The target is LptC, the periplasmic protein of the LPS export ABC transporter, from Bacteroidota.

Target sequence (possibly a single domain): MFSLASDFGSLSIKRPEKEITPYEGPILRAENIETSYSDSAKIVVKLLAPLRFDYASGNLEFPEGLEIQFFDKKEQLETKLTADKGYYNKEQNLYTASGNVLVENIQQKRVLRTEILHWKPIERLVFTKEKVHITTPKDELFGIGLEALQDLSRYKIIQPTGVLAVD

Starting nanobody, numbered sequentially along the chain: QVQLQESGGGLVQAGGSLRLSCAASGSLSSDNIMGWYRQAPGKQRELVAHSSAYLPPTYADSVKGRFTISRDNAKNTVYLQMNSLKPEDTAVYYCNAIDQRSSTTVYTYWGQGTQVTVSS

This is the structural model for those sequences.
């Protein structure tokens, strides 16, 4: 079924009842982007990416990777998220990071690894239903699914599958 | 398909209390996150509180100590107890649900809102 699709001229001979579809590709391409979010005149989040596509909907795509830096009240880097790809859904105000997702809280030395991680910026929450691997100074934790604060100060592995003590 | 219905709004004097309820019809996973947002005239919508099965509730700084979110998972209902109300709490209060159905599928639902008016 094909009601609103991408290509004009989808017909090989004639265009009987097929509607010309609106353009649905990106409306803007931006390279080497750095976007800062401030609260009370202090930077709290920086988002960096080599490439961003902007869509008319307000959705964003980061096909060449995404880095999100979270800063503490003294504007020091507290937590960093990296991934091979990113996507932002404007309607949901939801970021999705995919491919080799790594979240590191630097001071607490907590590291989360997974393949897909959703981020709600206003709620400061990250969550996934993928396999997760969390490394802390004392343990390596494994499981399926996670809900956590974005700085990993509190987290819950939904279906724990293993724990290994380290050091 | 999920629909959210807020109730409990109204007019109250400063210092008073109100309790909002939001019932979800339809199927939400047990992992859903429900919360309250508000929007005053001419302002952007802001988070008030959210709650899930896994983490302690989160509150906006402006309401900490005065508002309490709670939920009844059996009824897919979330509540907001609002005490010590101030005129600046006047807003339309919206219920929200975030429902992760799979690793790649997240649904977000909004209620229609309920008016809270706090008179001086």

All structures and outcomes below are model-based predictions, and none has been tested by experiment.

## Mutant 1

Placing valine, aspartate and phenylalanine at the binder's Leu55, Ser103 and Tyr107 is predicted to be severely damaging, so the starting design remains the running best. Leu55 originally packs against target Glu147, Ala148, Arg154 and Tyr155, and Ser103 hydrogen-bonds to target His118 and Glu130. The mutant has no reliable binding pose, perhaps partly because Asp103 would repel Glu130.

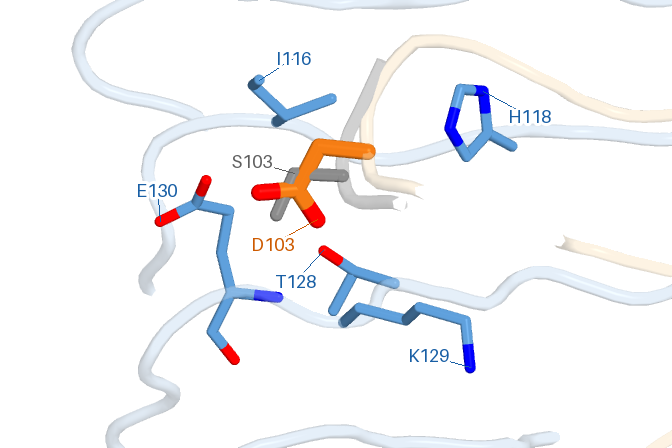
Aspartate in place of Ser103 near target His118 and Glu130, with the old side chain gray, the new one orange and target residues blue. These views use one predicted model apiece and draw its polar contacts as dashes; the discussion ignores those that don't recur across predictions.

## Mutant 2

With asparagine in place of Leu55 and glutamate in place of Tyr107, the predicted effect is negative. Asn55 trades leucine's packing for hydrogen bonds to target Glu147, while position 107 still only grazes target Gln92. Polar bonds probably compensate poorly for the lost nonpolar contact.

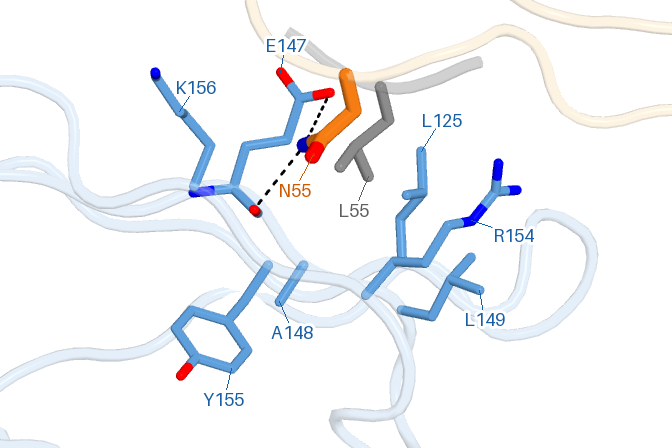
Asparagine in place of Leu55, near target Glu147, Ala148 and Tyr155.

## Mutant 3

Serine in place of Tyr54, arginine in place of Thr104 and threonine in place of Tyr107 are together predicted to be damaging. Ser54 retains target Glu147 and Lys156 but cannot reach Ile158, and binder Ile33 loses Glu147. Arg104's new packing against target Ile116 apparently does not make up for this.

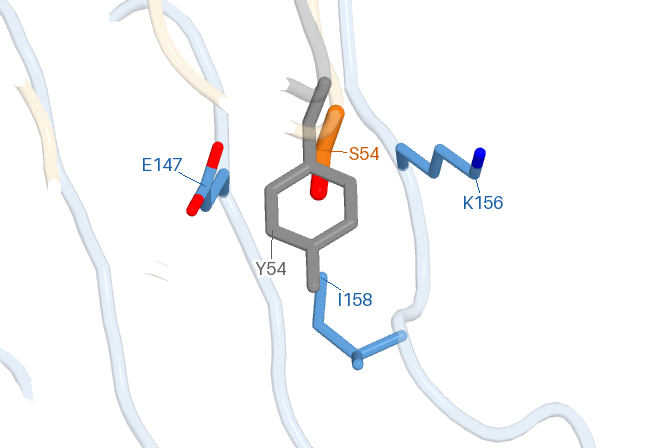
Serine in place of Tyr54, near target Glu147, Lys156 and Ile158.

## Mutant 4

For glycine in place of Ser52 and glutamate in place of Leu55, the predicted effect is strongly negative. No dependable pose emerges. Glycine cannot make serine's side-chain hydrogen bond to target Glu147, and Glu55 would put a like charge beside that residue, a plausible source of repulsion.

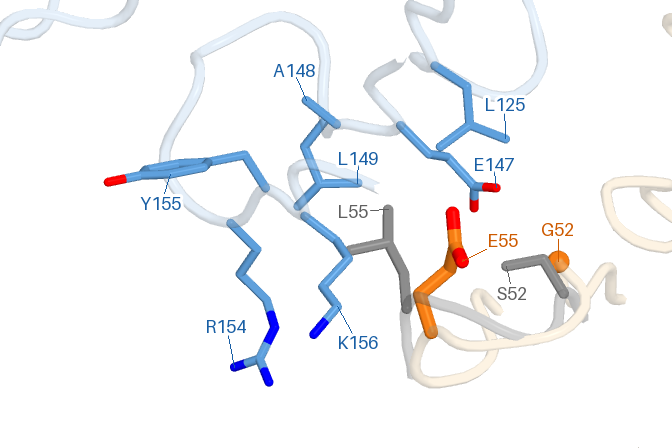
The swaps at Ser52 and Leu55, laid onto the earlier pose near target Glu147 and Tyr155.

## Mutant 5

Arginine in place of both Ser102 and Ser103 is predicted to be highly damaging. Arg103 keeps the backbone bond to target His118 and forms a salt bridge with Glu130, while Arg102 finds no stable partner. Elsewhere, binder His50, Leu55 and Gln100 each lose a contact, suggesting that the long side chains disturb the overall fit.

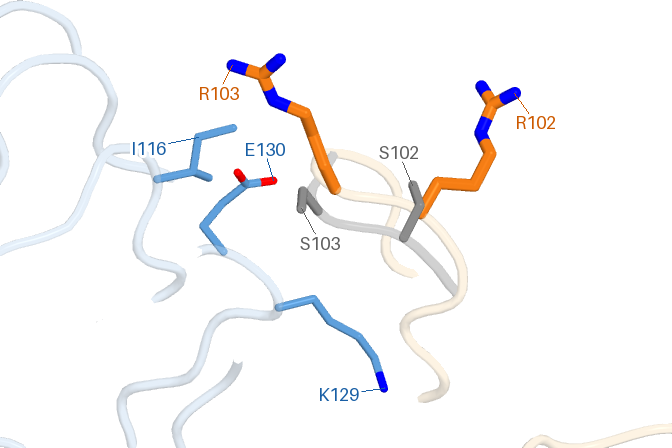
Arginines in place of Ser102 and Ser103, near target Lys129 and Glu130.

## Mutant 6

Glycine in place of Ser52, isoleucine in place of Leu55 and glutamate in place of Thr108 are predicted to be advantageous, and this becomes the running best. Position 52 loses its hydrogen bond to target Glu147, but the backbones of binder residues 53, 54 and 55 now all bond to it. Removing the serine may let CDR2 settle closer.

Ile55 exchanges target Arg154 for Leu149, and Glu108 trades a hydrogen bond to target Gln92 for a salt bridge with Lys120. Each swap's share of the gain is unresolved.

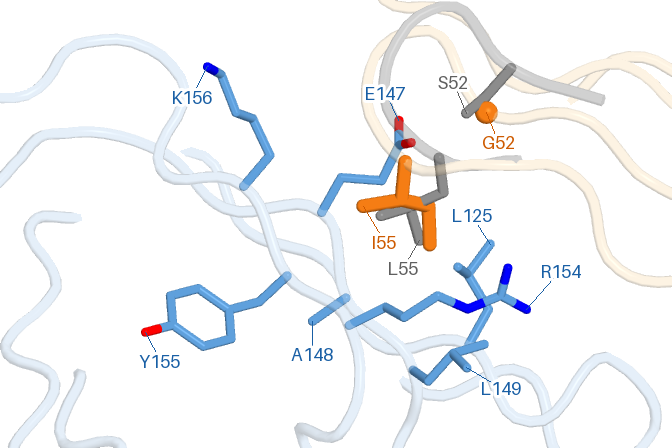
Glycine in place of Ser52 and isoleucine in place of Leu55, near target Glu147, Leu149 and Tyr155.

## Mutant 7

The predicted effect of histidine in place of Tyr54, tyrosine in place of Ser102 and lysine in place of Ser103 is strongly negative. The binder has no credible pose, so the cause is unclear. Lysine could complement target Glu130, but may fit poorly where the compact serine sits.

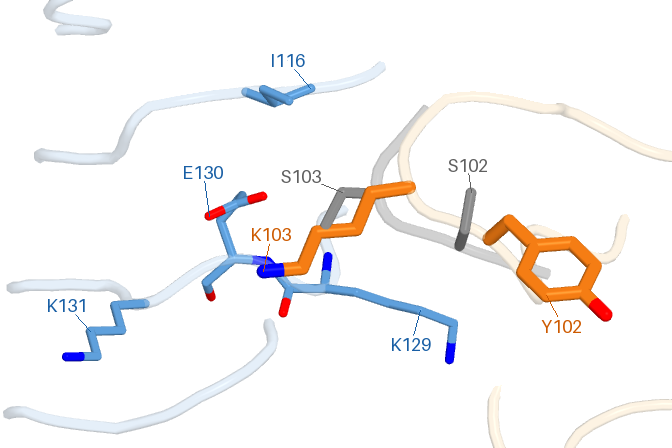
The swaps at Ser102 and Ser103, laid onto the earlier pose near target Lys129 and Glu130.

## Mutant 8

Serine in place of Gly52, with valine in place of Thr104, is predicted to be very damaging. Ser52 regains its hydrogen bond to target Glu147, but all three backbone bonds from binder residues 53 to 55 disappear. Position 104 remains marginal to target Ile116 and His118, so serine is the likelier cause.

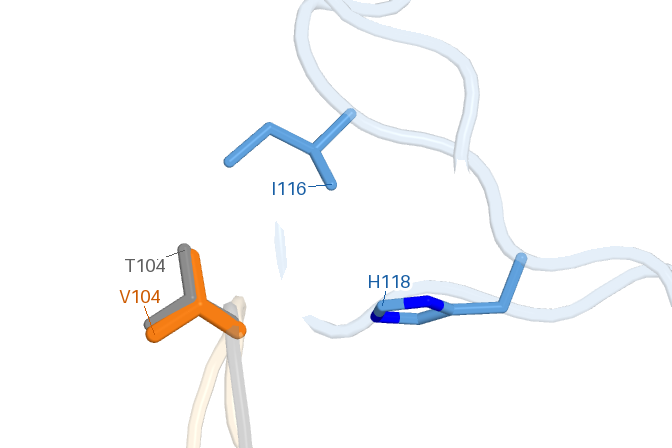
Valine in place of Thr104, near target Ile116 and His118.

## Mutant 9

With tyrosine in place of Thr105 and alanine in place of Tyr107, the predicted effect is positive, and both swaps enter the running best. Position 105 has no lasting target contact before or after, and position 107 still just brushes target Gln92. The contacts do not explain the gain.

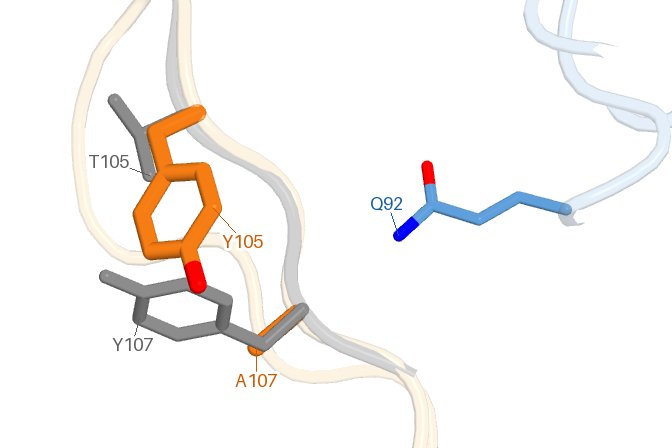
Tyrosine in place of Thr105 and alanine in place of Tyr107, with target Gln92.

## Mutant 10

Isoleucine in place of Ala53 and leucine in place of Tyr54 are predicted to be tolerated, with essentially no change, and are not carried forward. Ile53 takes over tyrosine's packing against target Glu147, Lys156 and Ile158. Leu54 moves onto Ala148, Leu149, Arg154 and Tyr155, while binder Ile55 loses Glu147 and Ala148. The loop seems to shift by one residue and cover much the same surface.

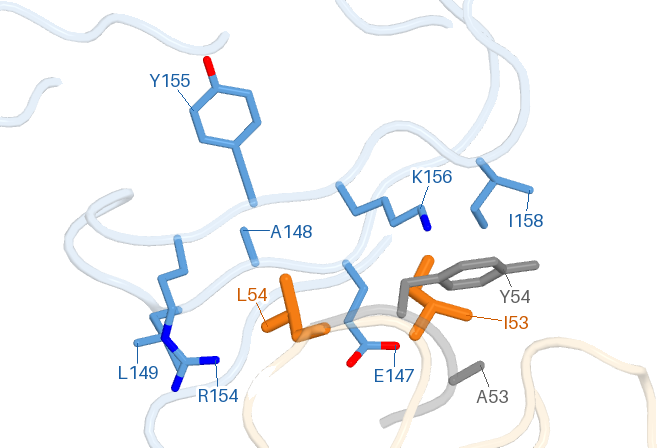
The swaps at Ala53 and Tyr54, near target Glu147, Tyr155 and Ile158.

## Mutant 11

Leucine in place of Ile55 and serine in place of Glu108 have a negative predicted effect. Leu55 keeps isoleucine's contacts and adds target Arg154. Ser108 still rests against target Gln92 but lacks the salt bridge to Lys120, which is the likelier cost.

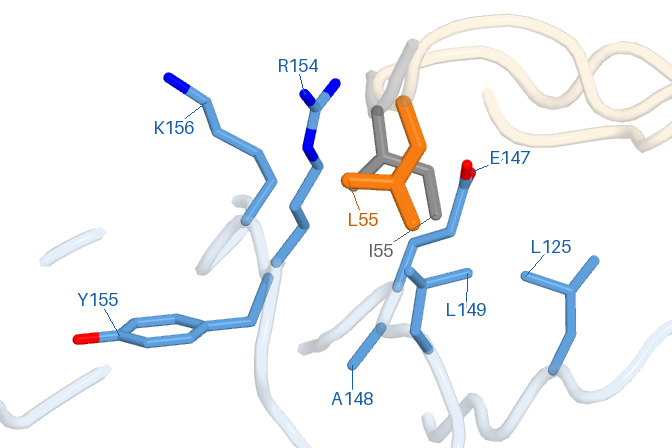
Leucine in place of Ile55, near target Glu147, Leu149 and Arg154.

## Mutant 12

Methionine in place of Gly52, combined with serine in place of Pro56, is predicted to be damaging. Met52 packs against target Leu125 and Glu147, and Ser56 hydrogen-bonds to target Arg154, where proline packs. However, binder His50 loses its bond to the target Glu123 backbone, and Ile55 its packing on Glu147. Added bulk or the loss of proline's rigidity may unsettle CDR2.

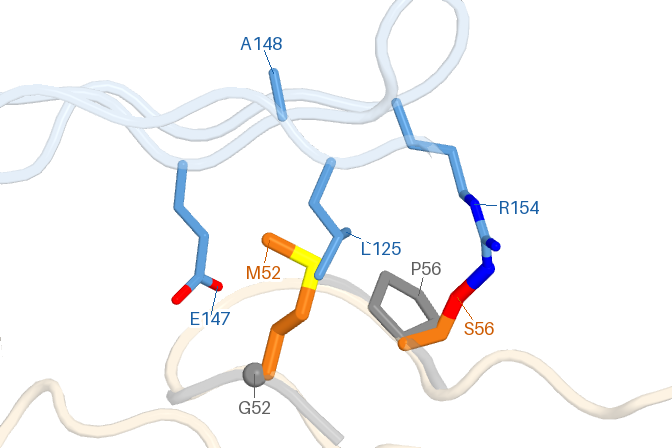
The swaps at Gly52 and Pro56, near target Leu125, Glu147 and Arg154.

## Mutant 13

For tryptophan in place of Asp31, glutamate in place of Ser102 and methionine in place of Ser103, the predicted effect is sharply negative. Trp31 gives up a salt bridge with target Lys129 for contacts with Phe127, Glu147 and Ile158. Glu102 has no steady partner. Met103 packs against target Ile116 and Glu130 but loses both of serine's hydrogen bonds, which may outweigh the extra packing.

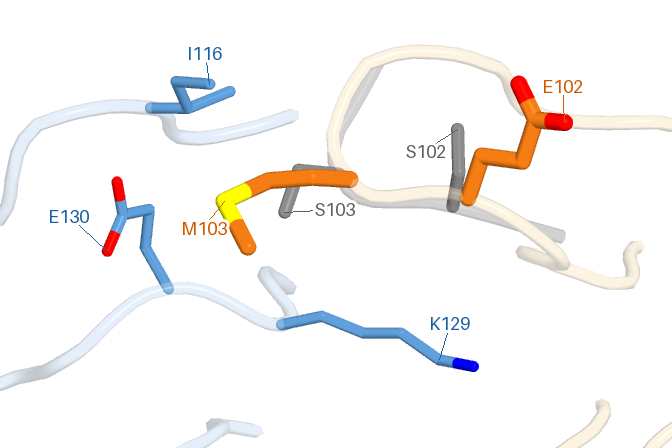
The swaps at Ser102 and Ser103, near target Ile116, Lys129 and Glu130.

## Mutant 14

Serine in place of Gly52 and proline in place of Tyr54 are predicted to be damaging. Ser52 again bonds to target Glu147 while the three backbone bonds to it vanish. Pro54, which has no amide hydrogen to donate, touches only target Lys156. Binder Asp31 also comes close to the like-charged Glu147.

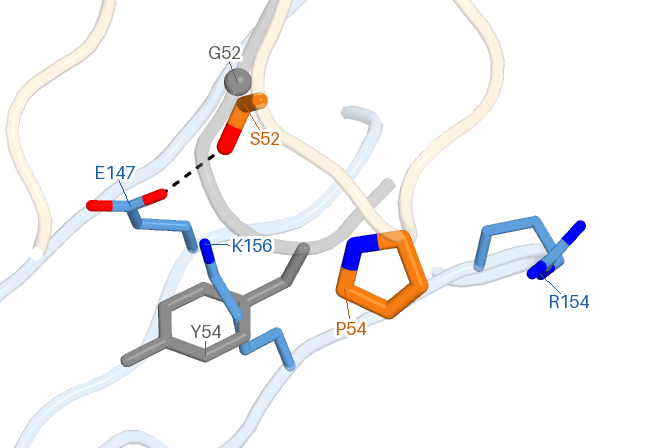
The swaps at Gly52 and Tyr54 near target Glu147 and Lys156, with the old binder laid onto the new pose.

## Mutant 15

Methionine in place of Ile33 and valine in place of Ile98 are predicted to be advantageous, and both join the running best. The longer, flexible Met33 spans target Leu125, Phe127 and Glu147, while Val98 maintains the packing against target Lys120. That reach may explain the gain, even though binder His50 loses Leu125 and its bond to the Glu123 backbone.

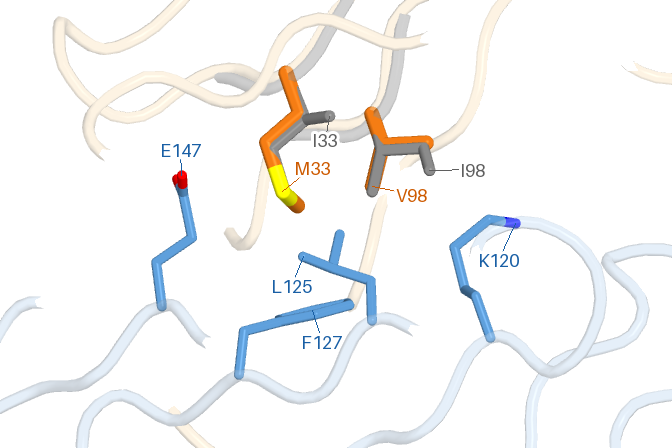
The swaps at Ile33 and Ile98, near target Lys120, Leu125, Phe127 and Glu147.

## Mutant 16

With methionine in place of Asp31 and lysine in place of Ala53, the predicted effect is negative. Met31 packs against target Thr128, Lys129 and Ile158, where aspartate makes little contact. Lys53 keeps the backbone bond to target Glu147 without adding a salt bridge. The contacts offer no clear reason for the decline.

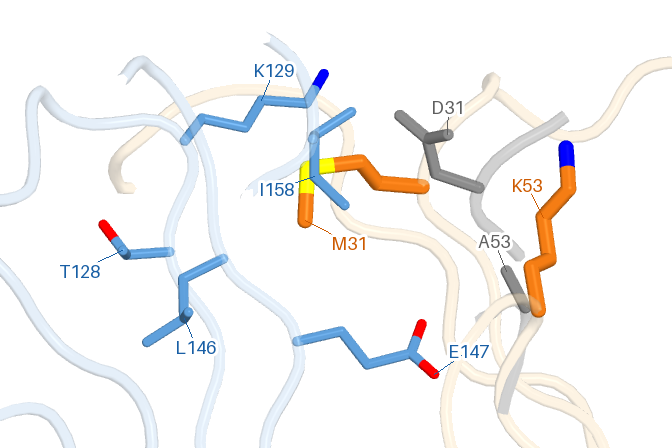
The swaps at Asp31 and Ala53, near target Lys129, Glu147 and Ile158.

## What the predictions favor

Mutant 15 is the best design overall, with a confidently modelled interface and a large predicted improvement over the start. It carries Met33, Gly52, Ile55, Val98, Tyr105, Ala107 and Glu108.

Final sequence: QVQLQESGGGLVQAGGSLRLSCAASGSLSSDNMMGWYRQAPGKQRELVAHSGAYIPPTYADSVKGRFTISRDNAKNTVYLQMNSLKPEDTAVYYCNAVDQRSSTYVAEYWGQGTQVTVSS

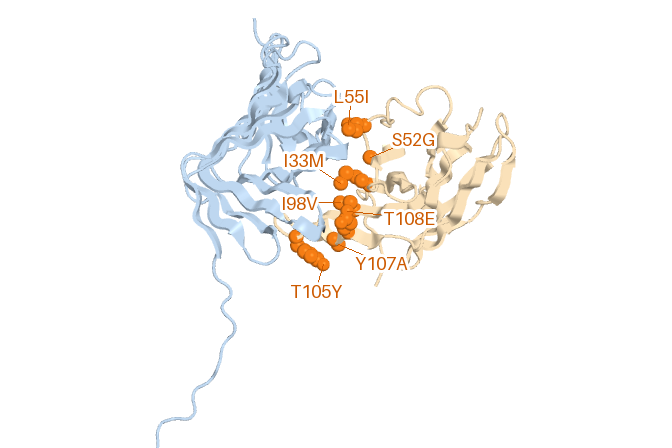
The final complex, with the target pale blue, the binder pale orange and side chains that differ from the start as orange spheres.

In CDR2, the predictions favor glycine at 52, backbone bonds from residues 53 to 55 to target Glu147, and large hydrophobic side chains covering target Leu149, Tyr155 and Ile158. In CDR1, they favor a flexible nonpolar residue at 33 against target Leu125 and Phe127. Framework Tyr37 and Leu47, never varied, contact target Glu123.

In CDR3, binder Gln100 and Val106, also unvaried, meet target His118 and Phe127. The predictions favor a small hydrogen-bonding serine at 103, beside target Glu130, and an acidic residue at 108, facing target Lys120.

Although swaps were only tried in combination, the predictions argue against replacing Ser103 or Gly52, against serine or proline at 54, and against polar or acidic residues at 55. Extra side-chain contacts generally do not pay when established hydrogen bonds are lost around target Glu147 or His118.